Designing a minibinder against HlyU

An arginine on a strand of the transcriptional activator HlyU offers a binder both a positive charge to pair with and a long side chain to lean against. It lies among the hydrophobic and polar residues of the site addressed here by an 82-residue minibinder.

Target sequence: MALGKLFGRLFGSSSSGTDKAPSPPDRSQAVEYKGFTIIPAPRPHGSQYLTAALIEKELAGETRTHDLIRADTHASADDAKAFAIQKARQVIDEQGDRLFSAG

Starting binder sequence: QSLHNLKVVEFKMKITEKQLEEFLDFAVKKQKILEKRGGGKIEIDLDQNGNAKVRFYYDPEDEIFEEIYEEMEEFIEERILQ

Predicted complex (target, then binder):
């Protein structure tokens, strides 16, 4: 069981499941880019969605992860996913493996 | 002629998912104000250990930035670092 997703999240494992819980990122929509895996993960916010993505890469036998969130909102999840992939590509172009560094 | 003059300030904190959701509600509201004033944005990035970096891009000649900066600093102090 992988715990490298959005930190601290346990999907559907809470004893109270009456409220909407965060869904795991949909890996079927993952995009490969320069050795990174970009998993769009738009975040619901009211009736809209925030641009968000999980960025992963295997380094030294470990999967490293980075969560990218932007405060812009979109009316559709499909738009938010498209923007998330675009932003993730930009960050990967700018930082490369430094994306996983503390600073 | 380049017209970009945004500056950036960065906040670092350990953040829970609940605190992140609350901060995002604040950030979305402020982002809409910044967009109406011709620029500025709020970015959040989390590392694999749950440490967050919040970057606030702003126009130093616009006095709204001081108001948003003070509100953000207070939010982080009272609701995240508490």
């Amino acid at each position: 069981m992988a715990l490298g997703k959005l930190f601290g999240r346990l999907f559907g494992s809470s004893s109270s499941g009456t409220d909407k819980a965060p869904s795991p990122p949909d890996r079927s929509q993952a995009v490969e880019y320069k050795g990174f895996t970009i998993i769009p993960a738009p975040r619901p916010h009211g009736s809209q969605y925030l641009t968000a993505a999980l960025i992963e890469k295997e380094l030294a036998g470990e999967t490293r992860t980075h969560d990218l969130i932007r405060a812009d909102t979109h009316a559709s999840a499909d738009d938010a996913k498209a923007f998330a992939i675009q932003k993730a590509r930009q960050v990967i172009d700018e930082q490369g493996d430094r994306l996983f560094s503390a600073g | 002629q380049s017209l970009h003059n945004l500056k950036v300030v960065e906040f670092k904190m350990k953040i829970t998912e609940k605190q992140l959701e609350e901060f995002l509600d604040f950030a979305v509201k402020k982002q809409k104000i910044l967009e109406k004033r011709g620029g500025g944005k709020i970015e959040i990035d989390l590392d694999q250990n749950g440490n967050a970096k919040v970057r606030f891009y702003y126009d130093p000649e616009d006095e709204i930035f001081e108001e948003i900066y003070e509100e953000m600093e207070e939010f982080i102090e009272e609701r995240i670092l508490q």

The arginine is the target's Arg70. The binder's second strand initially runs alongside target residues Asp67 to Ala71, sharing backbone hydrogen bonds, while its first helix covers the target's Arg43, His45, Leu50 and Ile69. Each round mutates the best binder so far, called the parent sequence, and is compared with it. All structures and outcomes here are computed predictions, untested by experiment.

Round 1 changes Gln31 to Glu, Leu46 to Lys and Tyr57 to Phe, and comes out ahead in the prediction. On the binder's second strand, Lys46 keeps the backbone hydrogen bond to the target's Asp67 and adds a salt bridge to it, giving up leucine's contact with target Ile69. In the first helix, Glu31 gains a hydrogen bond to the backbone of target Asp72, despite their like charges. Position 57 has no steady contact before or after. The new charge pair is a plausible cause, though it is not isolated. All three mutations enter the parent sequence.

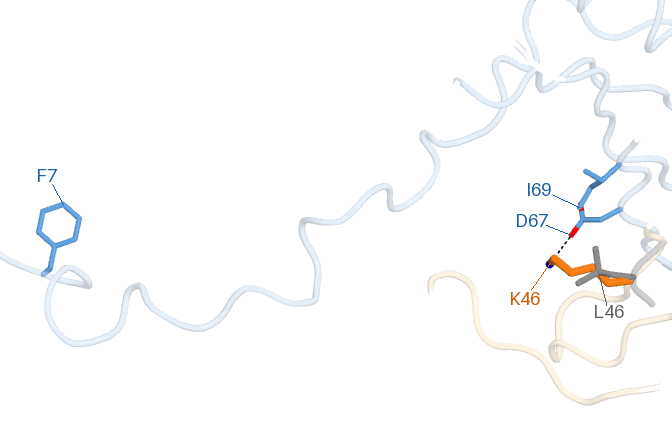
Leu46 to Lys near target Asp67 and Ile69, with the old side chain gray, the new one orange and target residues blue. Here and below, any dashes link polar atoms that lie close in one sampled model; only those that persist from model to model count as bonds in the text.

Round 2 takes Leu24 to Phe and Ile42 to Val, for a large predicted loss. Phe24, in the first helix, meets the same target residues as leucine (Arg43, Leu50 and Ile69), but the binder shifts and its Val28 leaves Leu50. The ring may be too bulky here. Val42 restores a backbone hydrogen bond to target Ala71 that lapsed in round 1, yet the parent sequence stays.

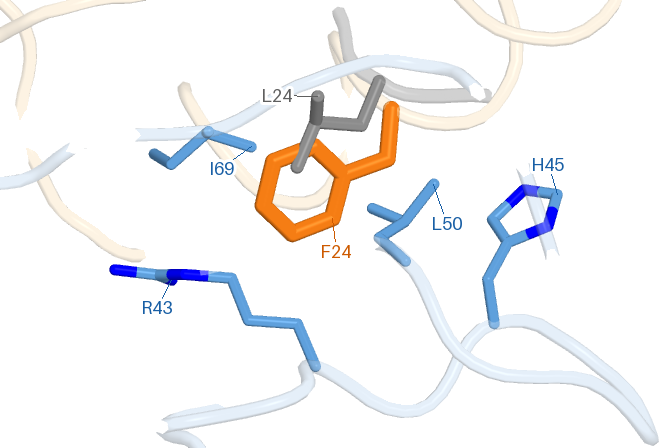
Leu24 to Phe among target Arg43, His45, Leu50 and Ile69.

Round 3 combines Leu20 to Glu, Glu31 to Lys and Glu43 to His, and comes out behind in the prediction. Glu20 and Lys31 form salt bridges with the target's Arg43 and Asp72, respectively. However, binder position 20 stops covering target Ile69, His43 has only a hydrogen bond where glutamate had a salt bridge to target Arg70, and the binder's Glu17 loses target Arg43. The new charge pairs apparently do not repay what is surrendered.

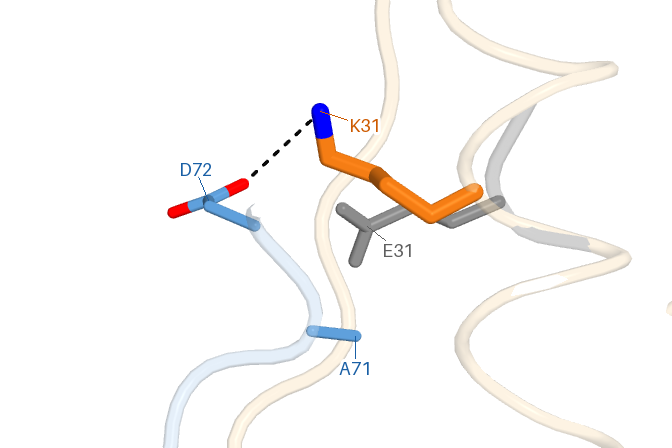
Glu31 to Lys beside target Ala71 and Asp72.

In round 4, Asp25 to Thr, Glu31 to Met and Lys32 to Tyr bring a large predicted loss. All lie in the first helix, where Glu31 meets target Ala71 and Asp72 and the other two only graze the target. Each mutation removes a charge, but the variant cannot be placed reliably, so no contacts are available to explain the result.

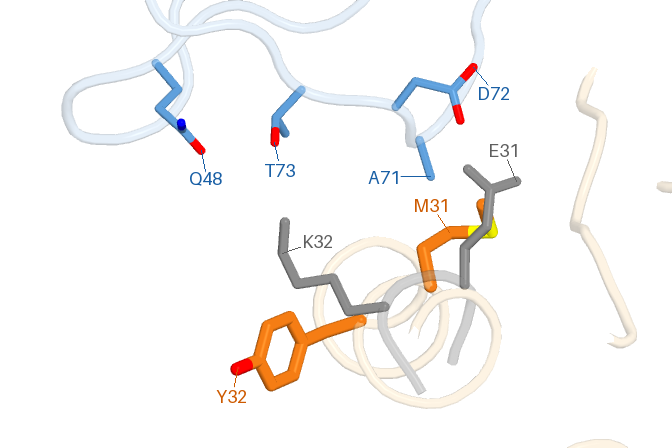
Glu31 to Met and Lys32 to Tyr near target Gln48, Ala71, Asp72 and Thr73.

Round 5 pairs Leu24 to Gly with Lys46 to Leu and falls far behind in the prediction. The binder's placement is again uncertain. Glycine removes the side chain covering target Leu50 and Ile69 and tends to destabilize helices, while Leu46 cannot form a salt bridge with target Asp67. Since the starting design docks with Leu46, glycine is the stronger suspect.

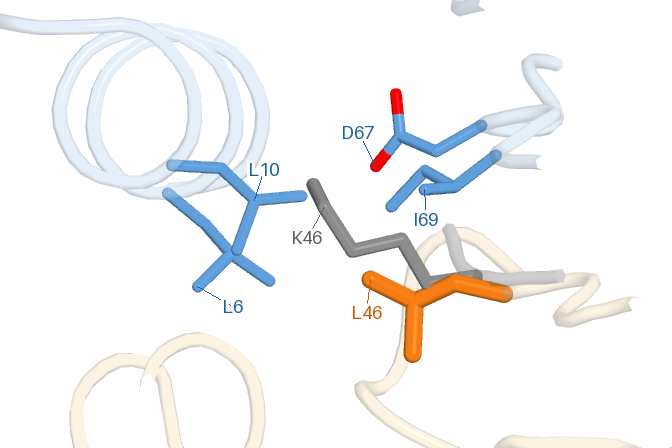
Lys46 to Leu near target Asp67 and Ile69.

Round 6 changes Glu35 to Lys and Asp45 to Leu, giving a predicted gain. On the second strand, Asp45 had a hydrogen bond to target His66 and a salt bridge to Arg70. Leu45 instead rests against the target's Leu68 and Val91, reaching from its strand to a helix. Burying this hydrophobic surface is probably worth more than the polar contacts, although Lys35, which has no steady target contact, could contribute indirectly. Both mutations are carried forward.

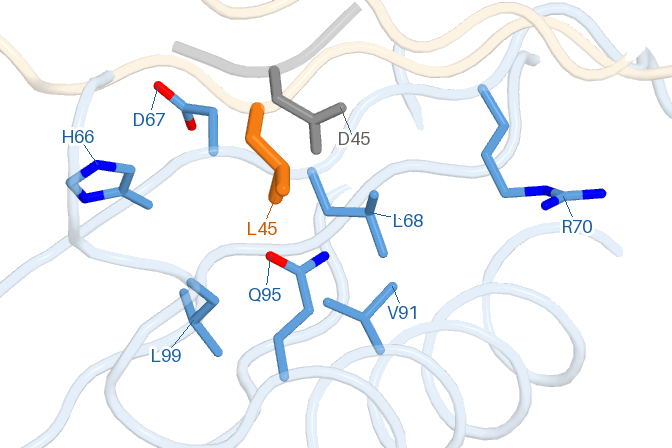
Asp45 to Leu among target His66, Leu68, Arg70, Val91 and Leu99.

Round 7 tries Glu31 to Gln and Asp59 to Tyr, and the prediction is about level. Gln31 still lies against target Ala71 and Asp72, without the like charge, and loop position 59 stays clear of the target. The binder shifts, bringing its Leu45 to target Leu99 but breaking a salt bridge from its Glu21 to target Arg43. A negative charge at 31 seems dispensable. The parent sequence is unchanged.

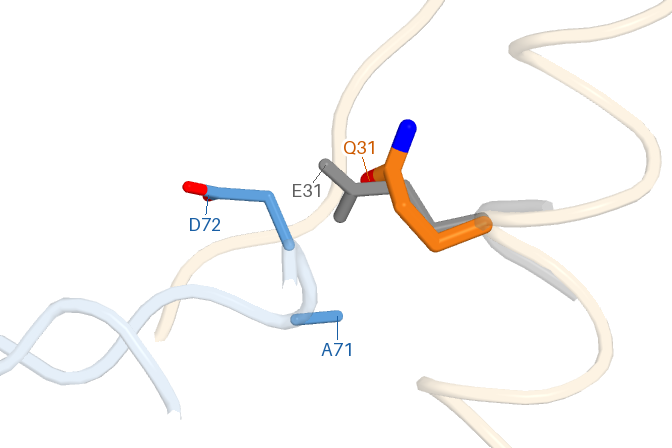
Glu31 to Gln beside target Ala71 and Asp72.

With Ile42 to Val, Glu43 to Leu and Lys53 to Trp, round 8 comes out behind in the prediction. Val42 preserves the backbone bond to target Ala71, which the parent sequence has regained. Leu43 still touches target Leu68 but loses Arg70 and its salt bridge. On the third strand, Trp53 reaches target His66 and Ala102. Meanwhile the binder's Leu45 leaves target Val91 and its Arg55 loses a salt bridge to target Glu94, so the added hydrophobic bulk seems a poor trade.

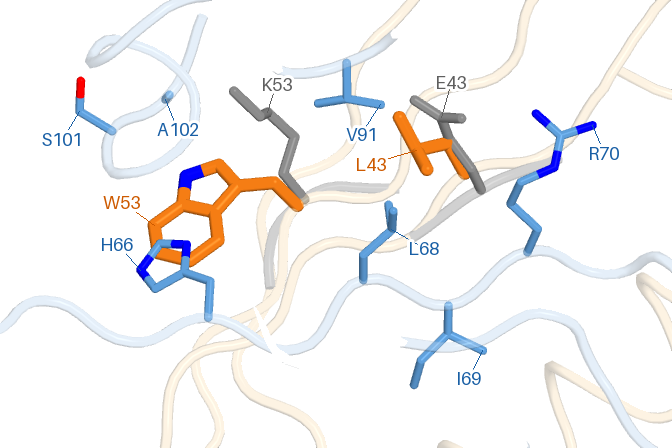
Glu43 to Leu and Lys53 to Trp near target His66, Leu68, Arg70 and Ala102.

Round 9 introduces Ile42 to Leu, Leu45 to Arg and Arg55 to Glu, and the predicted loss is large. Leu42 lacks the backbone bond to target Ala71. Arg45 lies against target His66 and Leu68 but misses Val91, placing a charge by a hydrophobic patch. Glu55 cannot pair with target Glu94 and has no steady contact. Any of these could be responsible.

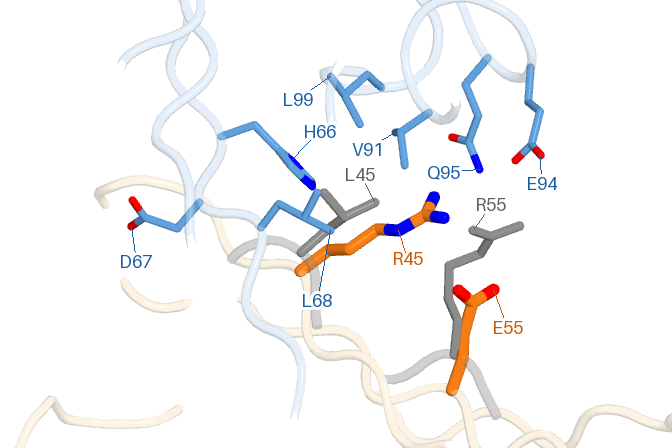
Leu45 to Arg and Arg55 to Glu near target His66, Leu68, Val91 and Glu94.

Round 10 makes Glu43 to Gln and Ala52 to Lys, and lands far behind in the prediction. Gln43 retains target Leu68 but loses Arg70, and the binder's Leu45 again parts from target Val91. Glutamine is nearly glutamate's shape, which points to the missing charge. Position 52 has no steady target contact either way, but lysine there might disturb the binder's own fold.

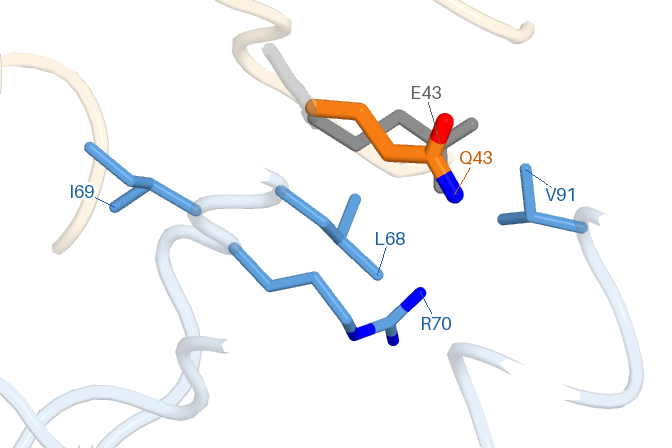
Glu43 to Gln near target Leu68, Arg70 and Val91.

In round 11, Lys41 to Ser and Ile44 to Val come out ahead in the prediction. Both are on the second strand. Serine removes a positive charge close to target Arg70, and valine, well suited to strands, keeps the backbone bond to target Ile69. The binder's Leu45 now reaches target Leu99 as well as Leu68 and Val91. Less repulsion and fuller packing may both help, and this variant becomes the parent sequence.

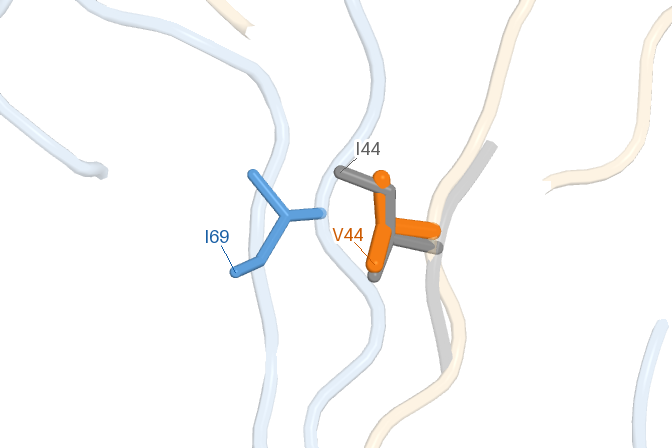
Ile44 to Val beside target Ile69.

Round 12 changes Leu24 to Asp and Leu45 to Lys, with a large predicted loss. No dependable docking emerges. One leucine had covered target Leu50 and Ile69, the other Leu68, Val91 and Leu99. Burying charges against these hydrophobic patches would be costly, a likely explanation that cannot be assigned to either mutation alone.

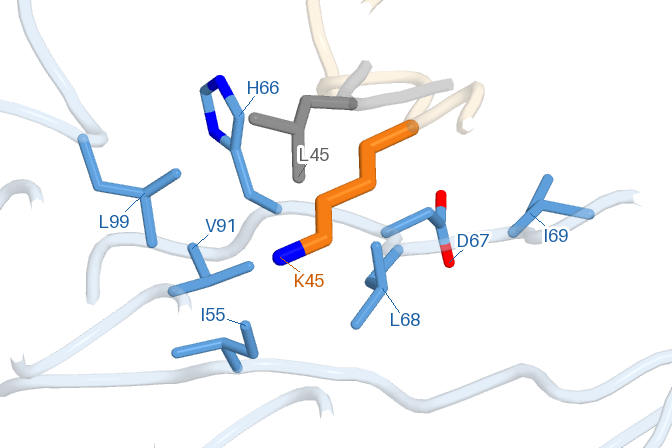
Leu45 to Lys, laid onto the earlier design's pose, near target Leu68, Val91 and Leu99.

Round 13 brings together Leu20 to His, Glu21 to Gln and Leu45 to Ala, and comes out far behind in the prediction. His20 touches target Ile69, while Gln21 reduces the salt bridge with target Arg43 to a hydrogen bond. Ala45 contacts target His66 but loses Leu68, Val91 and Leu99. Hydrophobic character without sufficient reach appears inadequate there.

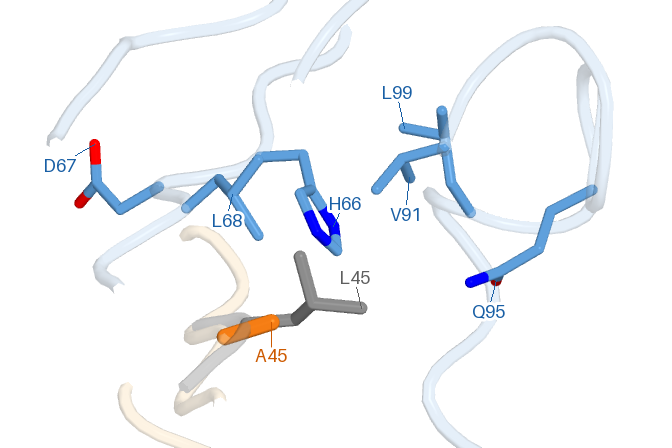
Leu45 to Ala near target His66, Leu68, Val91 and Leu99.

Round 14, Asp25 to Ala and Gln48 to Arg, makes little predicted difference. Ala25 gives up a hydrogen bond to target His45, and Arg48, in a binder loop, settles against target Thr65, which glutamine only brushed. Either both contacts are minor or their effects cancel. Neither mutation is kept.

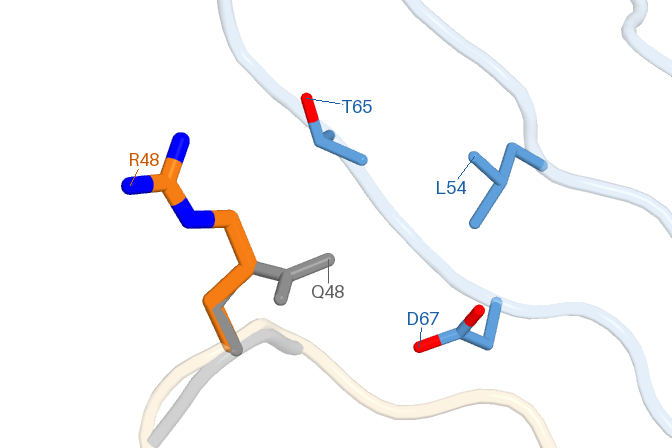
Gln48 to Arg near target Thr65 and Asp67.

Round 15 substitutes Glu43 to Asp, Lys46 to Gln and Arg55 to Lys, and the result is a large predicted loss. The shorter Asp43 forms salt bridges with target Arg70 and Lys87 but no longer touches Leu68. Gln46 keeps its backbone bond to target Asp67 without the salt bridge, and Lys55 loses target Glu94. Even conservative swaps may be costly when reach and shape matter alongside charge.

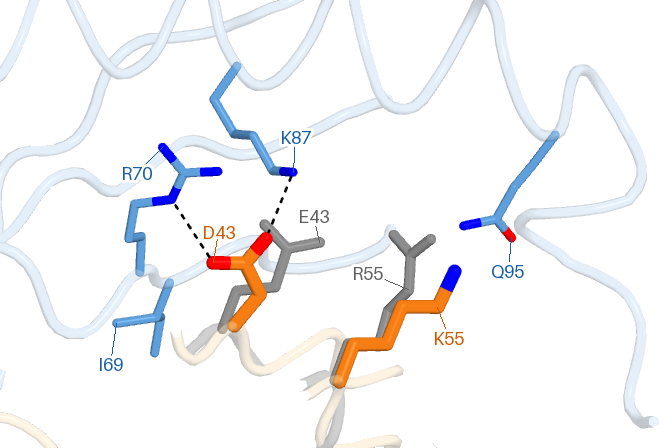
Glu43 to Asp and Arg55 to Lys, with the old binder laid onto the new pose, near target Arg70, Lys87 and Gln95.

In round 16, Glu31 to Asn and Lys46 to Arg leave the prediction essentially unchanged. Asn31 stays against target Ala71 and hydrogen bonds to Asp72. Arg46 preserves the backbone bond and salt bridge to target Asp67, though it comes near the like charge of target Arg43. Either positive residue seems acceptable at 46, and the parent sequence stands.

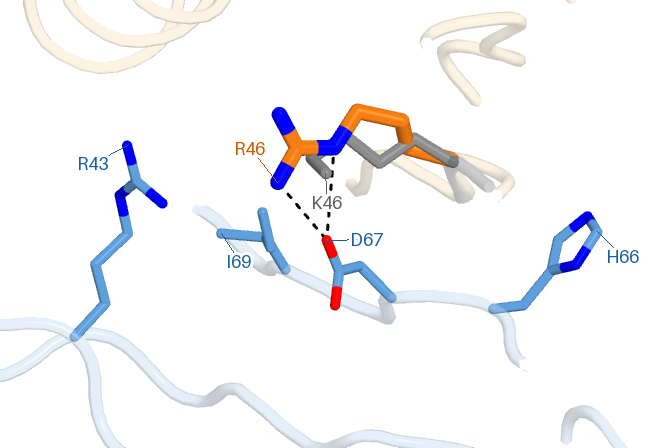
Lys46 to Arg near target Arg43, Asp67 and Ile69.

Round 17 swaps Glu17 to Asp and Asp47 to Glu, for a predicted loss. In the first helix, Asp17 loses the salt bridge to target Arg43, presumably because it is too short. The longer Glu47 reaches target His66, but the neighbouring binder Lys46 fits less closely against target Asp67. Overall charge is unchanged, suggesting that its placement matters.

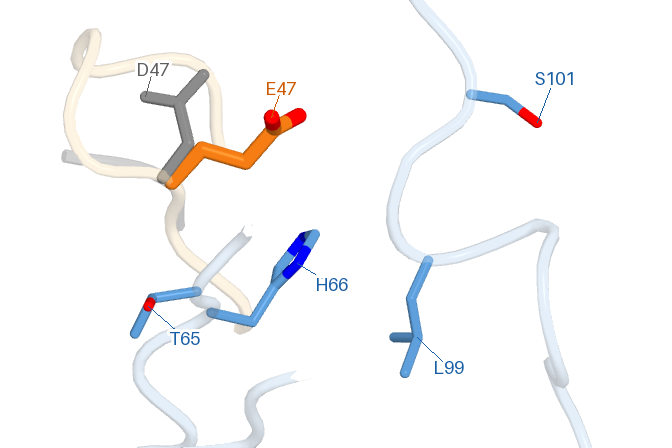
Asp47 to Glu near target Thr65 and His66.

Round 18 changes Leu20 to Phe and Ile42 to Val, and comes out behind in the prediction. Phe20 presses against target Arg43 and Ile69, which leucine only skims, and Val42 keeps the backbone bond to target Ala71. The binder's Lys46 loosens against target Asp67, but the contacts do not clearly explain the loss. Val42 occurs only in losing variants, always with other mutations.

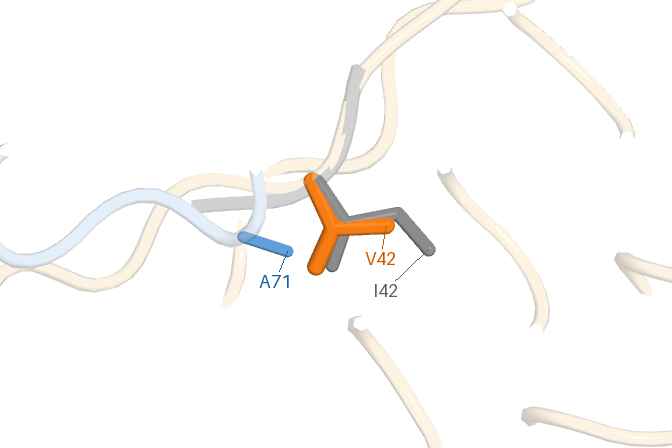
Ile42 to Val, with the old binder laid onto the new pose, beside target Ala71.

The best design is the parent sequence from round 11, carrying Glu31, Lys35, Ser41, Val44, Leu45, Lys46 and Phe57. It comes out far ahead of the start in the prediction, with a confidently modelled interface.

Final binder sequence: QSLHNLKVVEFKMKITEKQLEEFLDFAVKKEKILKKRGGGSIEVLKDQNGNAKVRFFYDPEDEIFEEIYEEMEEFIEERILQ

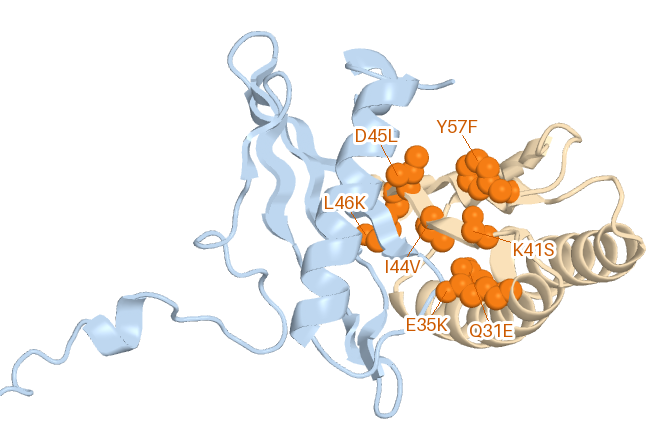
The final complex, with the target pale blue, the binder pale orange and side chains that differ from the start as orange spheres.

The predictions favor a binder strand whose positions 42, 44 and 46 make backbone hydrogen bonds to the target's Ala71, Ile69 and Asp67. They also favor two binder leucines: Leu24 over target Leu50 and Ile69, and Leu45 against target Leu68, Val91 and Leu99. Around these, the preferred charges are long and complementary: binder Glu43 for target Arg70, Lys or Arg at 46 for target Asp67, Arg55 for target Glu94, and Glu17 and Glu21 for target Arg43. Binder position 31 tolerates Glu, Gln or Asn.

Since mutations always come in groups, each preference is an inference. The predictions argue against charged or tiny residues at either leucine, an aromatic ring at 24, shortening or neutralizing the paired charges, and a positive charge at 41 beside the target's Arg70.